A minibinder against a helix and strand of a bacterial protein

The binder covers a surface made of a helix and a neighboring β-strand, where hydrophobic side chains lie among polar and charged ones. This surface belongs to the target, a type I restriction enzyme R protein N-terminal domain-containing protein from Bacteroidota.

Target sequence: MQKLNFPQYQFDVKRDDDRLFILDQVRKKWVSLTPEEWVRQHTIAFLVMERKFPAGLIGIEKAVKINQMNKRFDVVCYNQDTNPVLLVECKAPEVEITQTVLDQALRYNSQLQVNYLLLTNGITHVIAFVDYKNKKLEYLDNIPSFDTIKG

Starting binder sequence: MTLPRALREAIERHLDTAATLLRAADADAFEVTGPFIADDGRRGVLSVRVDADDATARLQDPSDPEGRATVYARGPAPELLAQ

Predicted structure:
Amino acid sequence: MQKLNFPQYQFDVKRDDDRLFILDQVRKKWVSLTPEEWVRQHTIAFLVMERKFPAGLIGIEKAVKINQMNKRFDVVCYNQDTNPVLLVECKAPEVEITQTVLDQALRYNSQLQVNYLLLTNGITHVIAFVDYKNKKLEYLDNIPSFDTIKG
Amino acid sequence: MTLPRALREAIERHLDTAATLLRAADADAFEVTGPFIADDGRRGVLSVRVDADDATARLQDPSDPEGRATVYARGPAPELLAQ
């Protein structure tokens, strides 16, 4: 598997014929191990282990309704009041995180107004705090801890 | 005067983000701020504020005890990038 710009974590991986599977500890099931899934699992591990996000407050592949349309985010993190506080989009490492990807995420978030966004391909990480009240966006070097972000 | 390429590209990205937020949030103004790392490794804070037809880019040196910033162009966004 490709080396990512994340800490190294130990994952459970198994092979069934020519297909690889990885154990998703949040969903508690084996999922197909694709390059994007490799990024997603590292992102989840980082949030839990390095930023102290409670695993029970992480949702994976959640649909969020935006007016008359649904948008599925790869990972949604909630605070203790079950409000979303971080939206995450994961891409395979060979997929560049472009301005177009960011624009789409910001357009969808204009309806939800979740304050933190993370876009990652496992190599490049774009982290934004959006203060809709003060009409400001701040790019961050890293995701704040759960204690900071939970609000 | 020609802006360093890295700075011009960073300003452009902030402008694009601000424009998206202006439209998506139906806002009169939006400010985008983030770290800027020059080619020589020096670190600053780059802010771009867009309102109406005007845009202002500010590059702040975090070592300045008074928090002063270099201010670039206040015209329409394309003119800001054309410096």

The 83-residue binder lays its first helix across the target's helix, near Gln99, Asp103 and Leu106. Its first strand pairs with the target's strand from Lys135 to Tyr139. Residues numbered 99 and above always belong to the target, and every change is in the binder.

All structures are computed, and every outcome is a model's rating of a predicted interface, untested by experiment. Each variant is compared with the reference, the best design so far, which is initially the starting binder.

The first variant combines Asp16Asn and Phe30Asp. Asp16 rests against target Gln99, and Phe30 against Lys135 and Lys136. The result is a large predicted loss, and no reliable complex forms in the model. Aspartate probably cannot replace an aromatic ring lying along the hydrocarbon stems of the lysines, although the two changes are not separated.

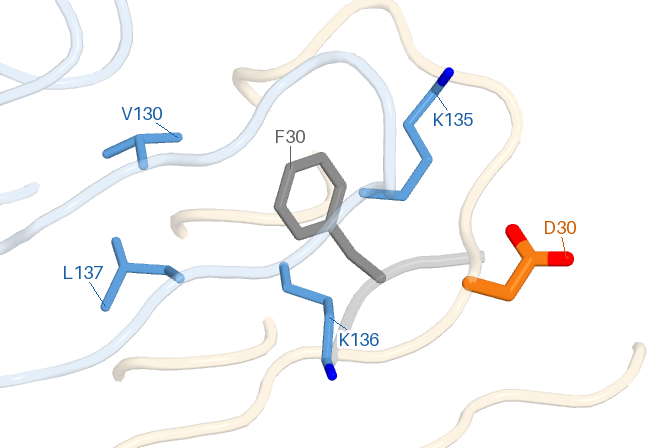
Phe30Asp is overlaid on the reference pose near Val130, Lys135, Lys136 and Leu137, with the old side chain gray, the new one orange and target residues blue. Each close-up shows one of several predicted models, with close polar atoms joined by dashes; the text follows the consensus of the predictions, so the two can differ.

Arg13Gln, Leu21Ala, Phe30Ser and Arg43Glu come next. Arg13 grazes target Gln99, Leu21 sits on Leu106 and Leu137, Phe30 lies along the lysines, and Arg43 forms a salt bridge with Asp141. The modelled interaction gets much weaker, and again the binder's placement is uncertain. Shrinking two hydrophobic side chains while reversing a paired charge offers several plausible causes.

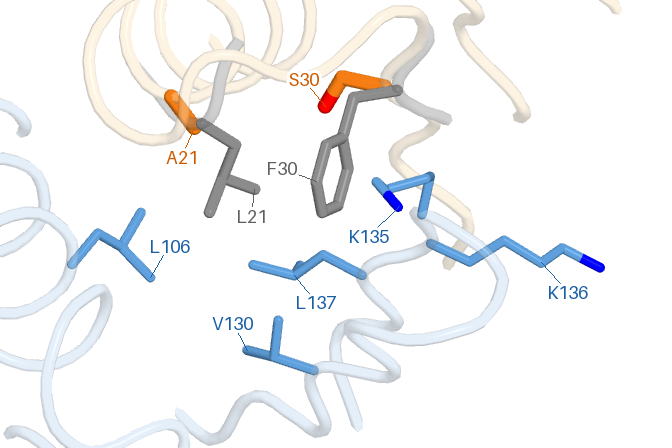
Phe30Ser and Leu21Ala are overlaid on the reference pose near target Leu106, Lys135, Lys136 and Leu137.

Another variant joins Asp16Leu, at the contact with Gln99, to Asp51Glu, Thr56Ser and Leu59Pro, which have no lasting contact with the target. It is far inferior by the score. Leu16 still meets Gln99, and binder Ala25 gains a contact with Tyr132, so the contacts do not explain the loss. Proline lacks a backbone amide hydrogen and may disrupt the binder's third strand.

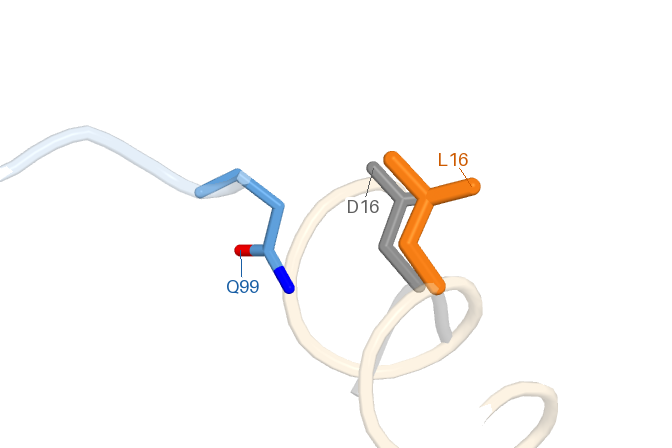
Asp16Leu is shown beside target Gln99.

Asp16Ala is paired with Val32Ser, which replaces a strand residue resting on target Leu137 and Tyr139. The pair is predicted to be harmless, and the reference stays. Ala16 keeps the Gln99 contact, Ser32 only brushes its partners, and binder Thr33 now leans on Lys136. Neither the charge at 16 nor close packing at 32 appears essential.

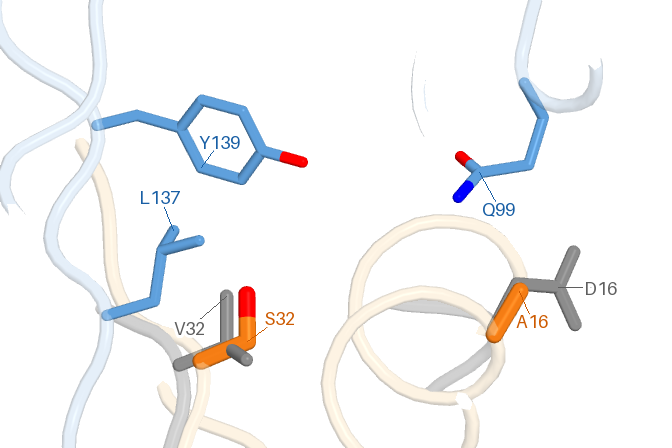
Asp16Ala and Val32Ser are shown with target Gln99, Leu137 and Tyr139.

Thr17Ile and Arg43His alter two polar contacts: the hydrogen bonds from Thr17 to Gln99 and Tyr139, and the salt bridge from Arg43 to Asp141. Together they are predicted to be very harmful. Ile17 lies against Leu102 and Leu106 instead, His43 makes no lasting contact, and binder Thr20 loses its hydrogen bond to Asp103. Added hydrophobic contact apparently does not repay the lost polar pairings.

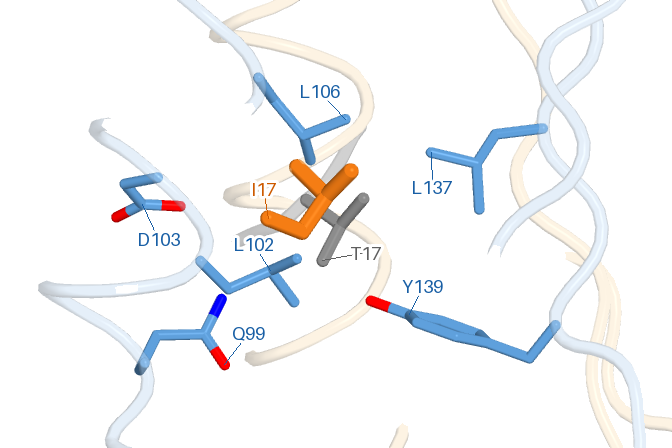
Thr17Ile is shown among target Gln99, Leu102, Asp103, Leu106 and Tyr139.

The next changes are Arg13Lys, Thr20Ile, Phe30Tyr and Glu31Val. Arg13 skims Gln99, Thr20 hydrogen-bonds to Asp103, Phe30 covers the lysines, and Glu31 forms a salt bridge with Lys136. There is a predicted loss. Lys13 and Tyr30 keep the old contacts, and Val31 preserves the backbone pairing. The missing hydrogen bond at 20 and salt bridge at 31 are the likelier causes.

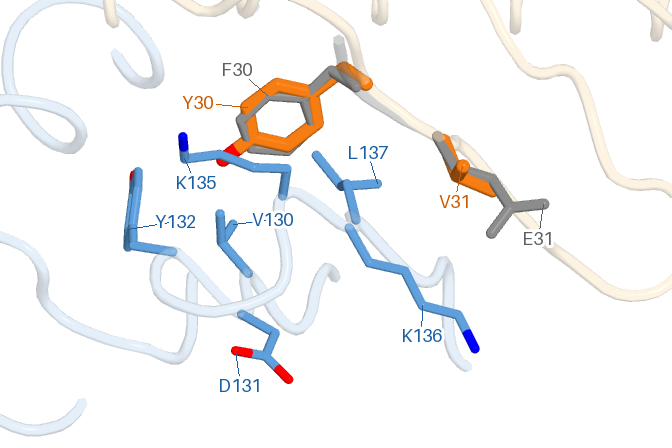
Phe30Tyr and Glu31Val are shown near target Tyr132, Lys135, Lys136 and Leu137.

His14Ile, Leu21Ile, Glu31Arg and Arg43Lys replace the residues that meet Tyr139, the two target leucines, Lys136 and Asp141, respectively. The modelled interaction gets much weaker. Ile21 keeps both leucines and reaches Val130, but Ile14 hardly touches Tyr139. Both original salt bridges disappear, and a new one from binder Asp28 to Lys135 seems insufficient to compensate.

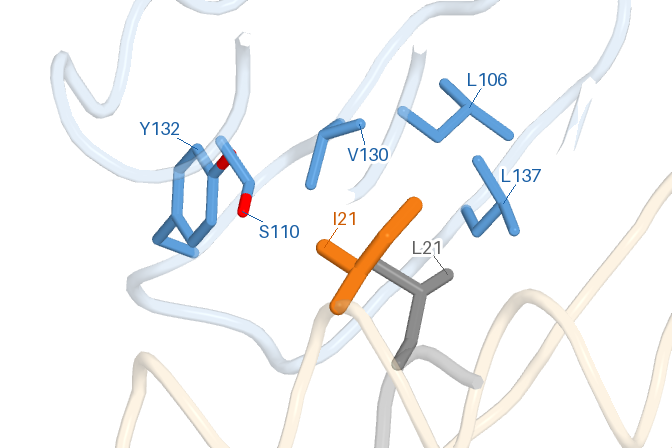
Leu21Ile is shown with target Leu106, Val130 and Leu137.

Asp16Ala returns with Ala19Arg, Ala25Gln and Phe30Trp. Asp16 touches Gln99, Ala19 has no regular partner, Ala25 just reaches Ser110, and Phe30 lies on the lysines. The variant is superior by the score and becomes the reference, carrying all four changes forward. Gln25 hydrogen-bonds to Gln113 and the backbone of Ser110, and rests on Tyr132. Trp30 keeps the lysines and also reaches Tyr132, while Ala16 and Arg19 add no contacts. The longer side chains at 25 and 30 probably extend the interface, though neither is tested alone.

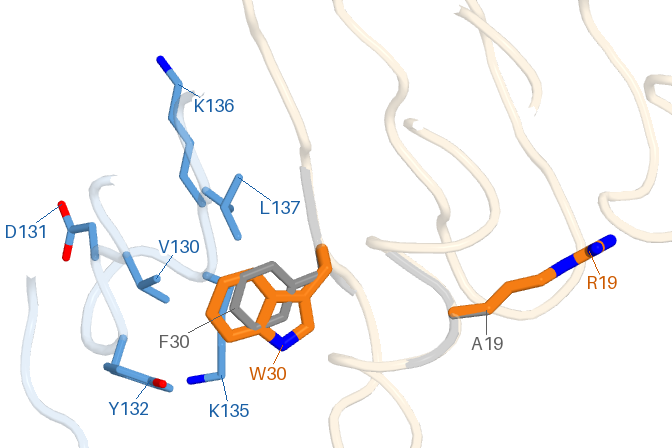
Phe30Trp and Ala19Arg are shown with target Val130, Tyr132, Lys135 and Lys136.

Ala24Trp and Val32Leu enlarge a residue that grazes Ser110 and one that sits on Leu137 and Tyr139. This is predicted to be harmful. Trp24 finds Arg107, but Leu32 loses Tyr139 and binder Thr17 loses a contact with Leu137. The extra bulk may disturb the fit between the two proteins.

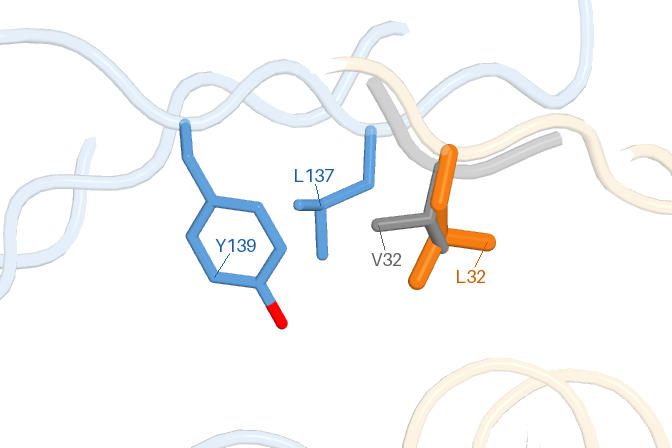
Val32Leu is shown against target Leu137 and Tyr139.

Asp53Gly, in a loop, and Leu59Phe, in the third strand, replace residues with no lasting target contact. They bring a predicted gain, and both pass into the new reference. Neither new residue engages the target, so the contacts offer no explanation. Glycine might ease a turn, or phenylalanine improve the binder's internal packing.

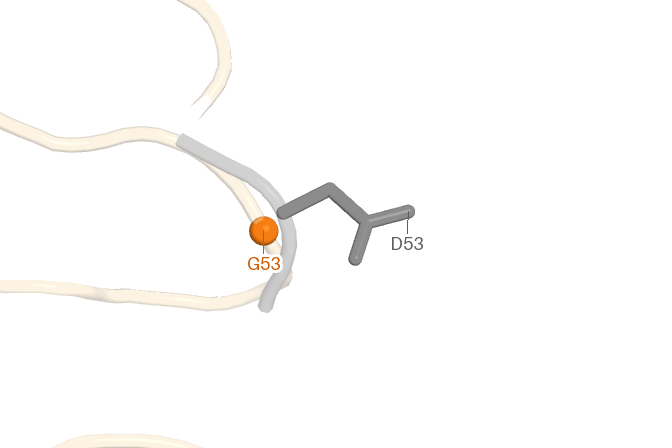
Asp53Gly is shown with no target residue close enough to be drawn.

Ala16Glu, Leu21Ile, Ala29Gly and Val32Leu follow. Ala16 meets Gln99, Leu21 the target leucines, and Val32 Leu137 and Tyr139, while Ala29 brushes Lys135. The variant is far inferior by the score. Glu16 brings its negative charge close to Asp103, and Ile21 and Leu32 make only glancing contacts. Repulsion and a loosened hydrophobic center may both contribute.

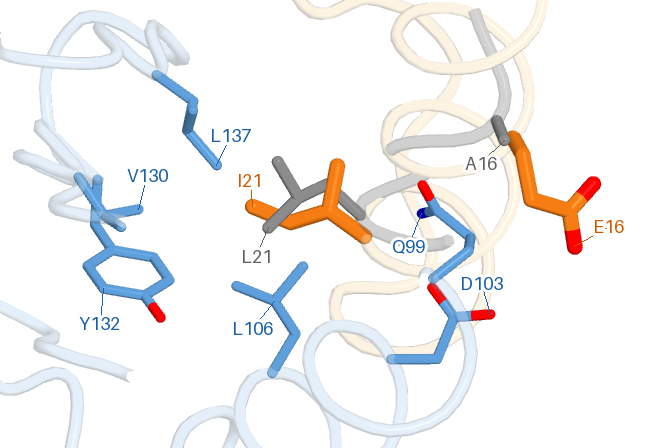
Leu21Ile and Ala16Glu are shown with target Gln99, Asp103, Leu106 and Leu137.

In another variant, Ala16Phe, Leu21Ala, Ala24Val and Glu31Asp alter the contacts with Gln99, the leucines, Ser110 and Lys136, respectively. A large predicted loss follows. Phe16 and Val24 find no stable partner, Ala21 touches Asp103 instead of the leucines, and Asp31 keeps only the backbone pairing. Binder Gln25 also loses its hydrogen bonds, suggesting that the helix shifts, perhaps for lack of Leu21.

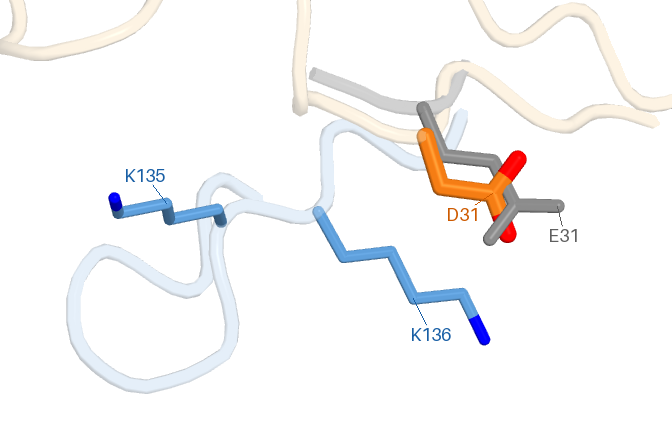
Glu31Asp is shown beside target Lys135 and Lys136.

Arg13Phe, Ala16Gly, Glu31Arg and Val32Leu are then combined. Arg13 skims Gln99 and Tyr139, Ala16 rests on Gln99, Glu31 lies against Lys136, and Val32 spans Leu137 and Tyr139. The set is predicted to be very harmful. Phe13 gains packing on Gln99, Leu102 and Tyr139, but Arg31 puts positive charge near Lys136 and Leu32 loses Leu137. These drawbacks probably outweigh the added contact, and Gly16 may also destabilize the helix.

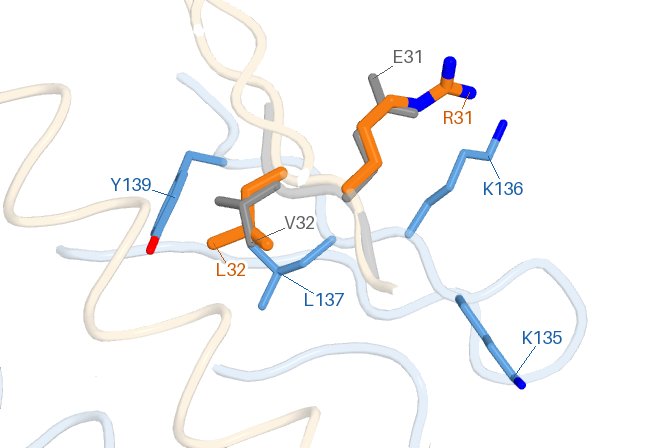
Glu31Arg and Val32Leu are shown along target Lys135, Lys136, Leu137 and Tyr139.

Arg13Ser, Leu21Met, Glu31Tyr and Pro35Ala affect the light touch on Gln99 and Tyr139, the packing on the leucines, the contact with Lys136, and the proline's seat on Tyr139 and Asp141. The modelled interaction gets weaker. Ser13 hydrogen-bonds to Gln99 and Tyr31 still lies on Lys136, but Met21 trades Leu106 for Ser110, and Ala35 leaves Tyr139. Poorer hydrophobic packing is a plausible cause.

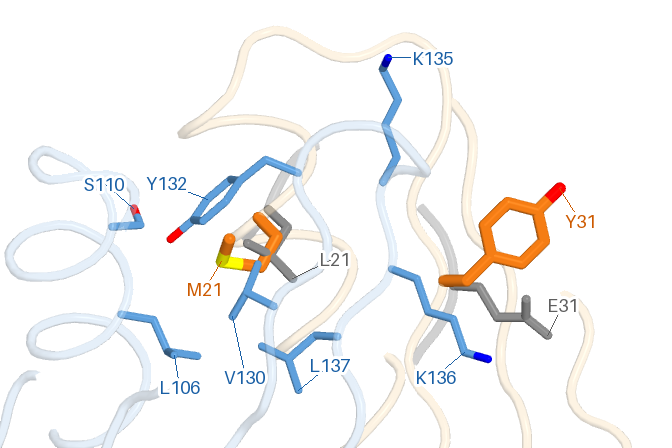
Glu31Tyr and Leu21Met are shown with target Leu106, Ser110, Lys136 and Leu137.

His14Arg, Leu21Pro, Glu31Arg and Pro35Ala come together next. His14 and Pro35 both touch Tyr139, Leu21 covers the leucines, and Glu31 adjoins Lys136. The predicted loss is large, and the model finds no dependable arrangement of the two chains. Proline probably distorts the interface helix, and arginine at 31 may again be repelled by Lys136.

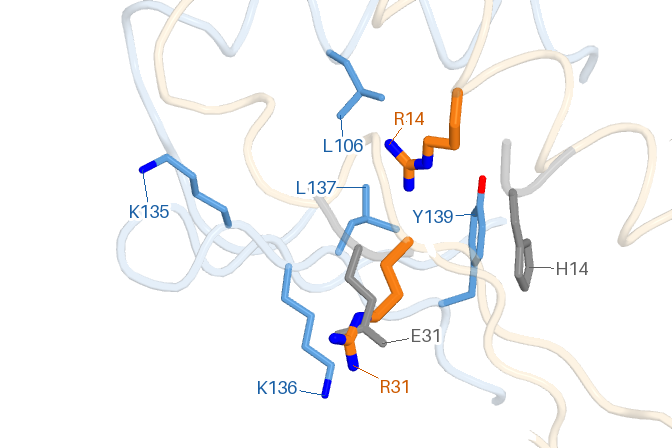
Glu31Arg and His14Arg are overlaid on the reference pose near target Lys135, Lys136 and Tyr139.

Thr20Asp, Ala24Gly, Pro35Phe and Arg43Ser form another set. Thr20 bonds to Asp103 and touches Leu106, Ala24 grazes Ser110, and Pro35 sits on Tyr139 and Asp141. Arg43 has no lasting contact in this reference. The variant is far inferior by the score. Asp20 gives up the threonine's partners for a salt bridge with Arg107, and the other new residues do not engage the target. That ion pair apparently cannot make up for the lost contacts.

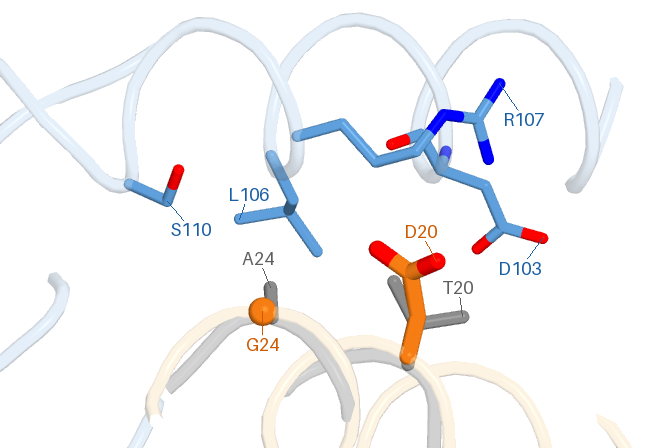
Thr20Asp and Ala24Gly are shown facing target Asp103, Leu106, Arg107 and Ser110.

Arg13Ser is now paired with Ala29Gln. Arg13 lightly touches Gln99 and Tyr139, and Ala29 brushes Lys135. The modelled interaction is essentially unchanged, and the reference stays. Ser13 again hydrogen-bonds to Gln99 and Gln29 remains marginal, while binder Ala27 loses Lys135. Both positions seem tolerant, which suggests that Ser13 is not responsible for the earlier loss.

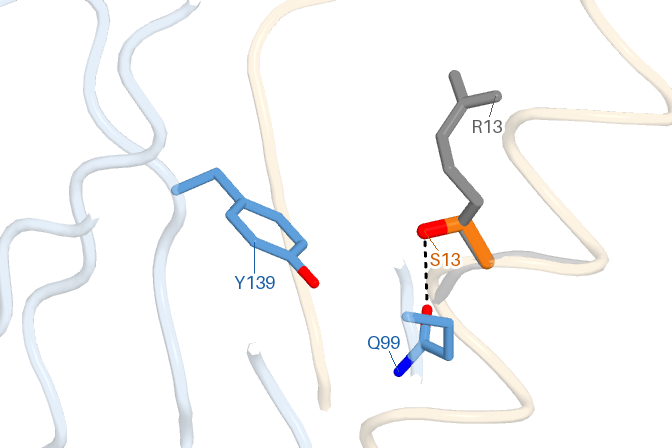
Arg13Ser is shown with target Gln99 and Tyr139.

Ala27Lys and Gly34Pro replace a loop residue resting on Lys135 and a strand residue grazing Tyr139. They are predicted to be very harmful. Lys27 loses its contact, perhaps through charge repulsion. Pro34 lies on Tyr139, but the backbone hydrogen bonding between binder Thr33 and Tyr139 disappears, suggesting that proline distorts the paired strand.

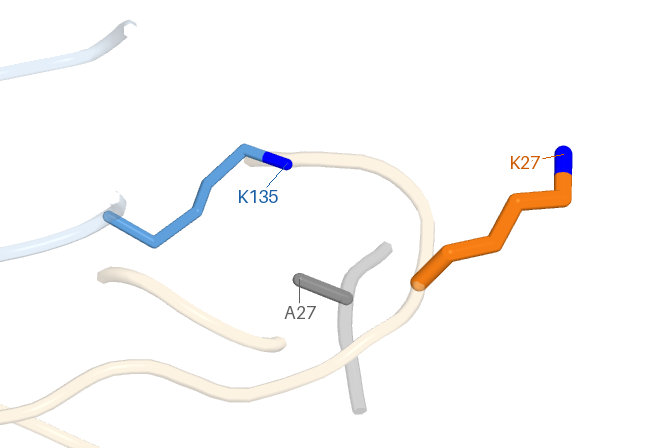
Ala27Lys is shown beside target Lys135.

The best design overall carries Asp16Ala, Ala19Arg, Ala25Gln, Phe30Trp, Asp53Gly and Leu59Phe. It is superior to the starting binder by the score, and its interface is predicted with confidence.

Best binder sequence: MTLPRALREAIERHLATARTLLRAQDADAWEVTGPFIADDGRRGVLSVRVDAGDATARFQDPSDPEGRATVYARGPAPELLAQ

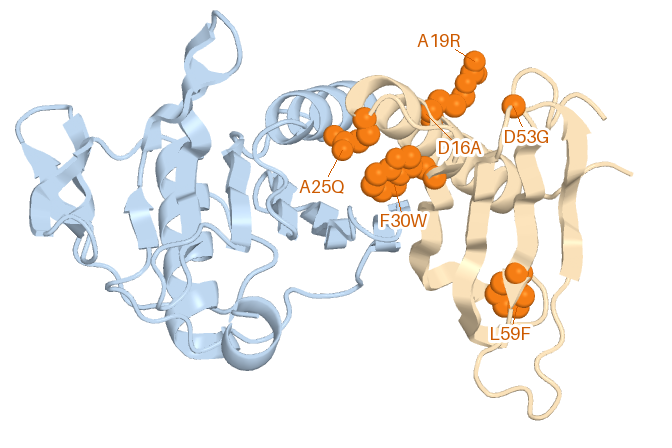
The whole complex is shown with the target pale blue, the binder pale orange and side chains that differ from the start as orange spheres.

Because changes always come in groups, preferences at single positions remain inferences. The predictions favor a binder strand whose residues 31 and 33 pair with the backbone of target Lys135, Leu137 and Tyr139. Along it they favor a large aromatic residue at 30, with tryptophan reaching Val130, Tyr132 and the lysines, and glutamate at 31 beside Lys136. Position 32 suits a compact side chain such as valine, and Pro35 rests on Tyr139 and Asp141.

On the binder's helix, the predictions favor leucine at 21 against target Leu106 and Leu137, and histidine at 14 against Tyr139. Threonines at 17 and 20 supply hydrogen bonds to Gln99, Tyr139 and Asp103, while glutamine at 25 reaches Ser110, Gln113 and Tyr132. Alanine suffices at 16 and 24, and positions 13 and 29 allow some latitude. The features to avoid are positive charge facing the target's lysines, added negative charge near Asp103, small side chains at 21 or 30, leucine at 32, and new prolines within the binder's helix or strands.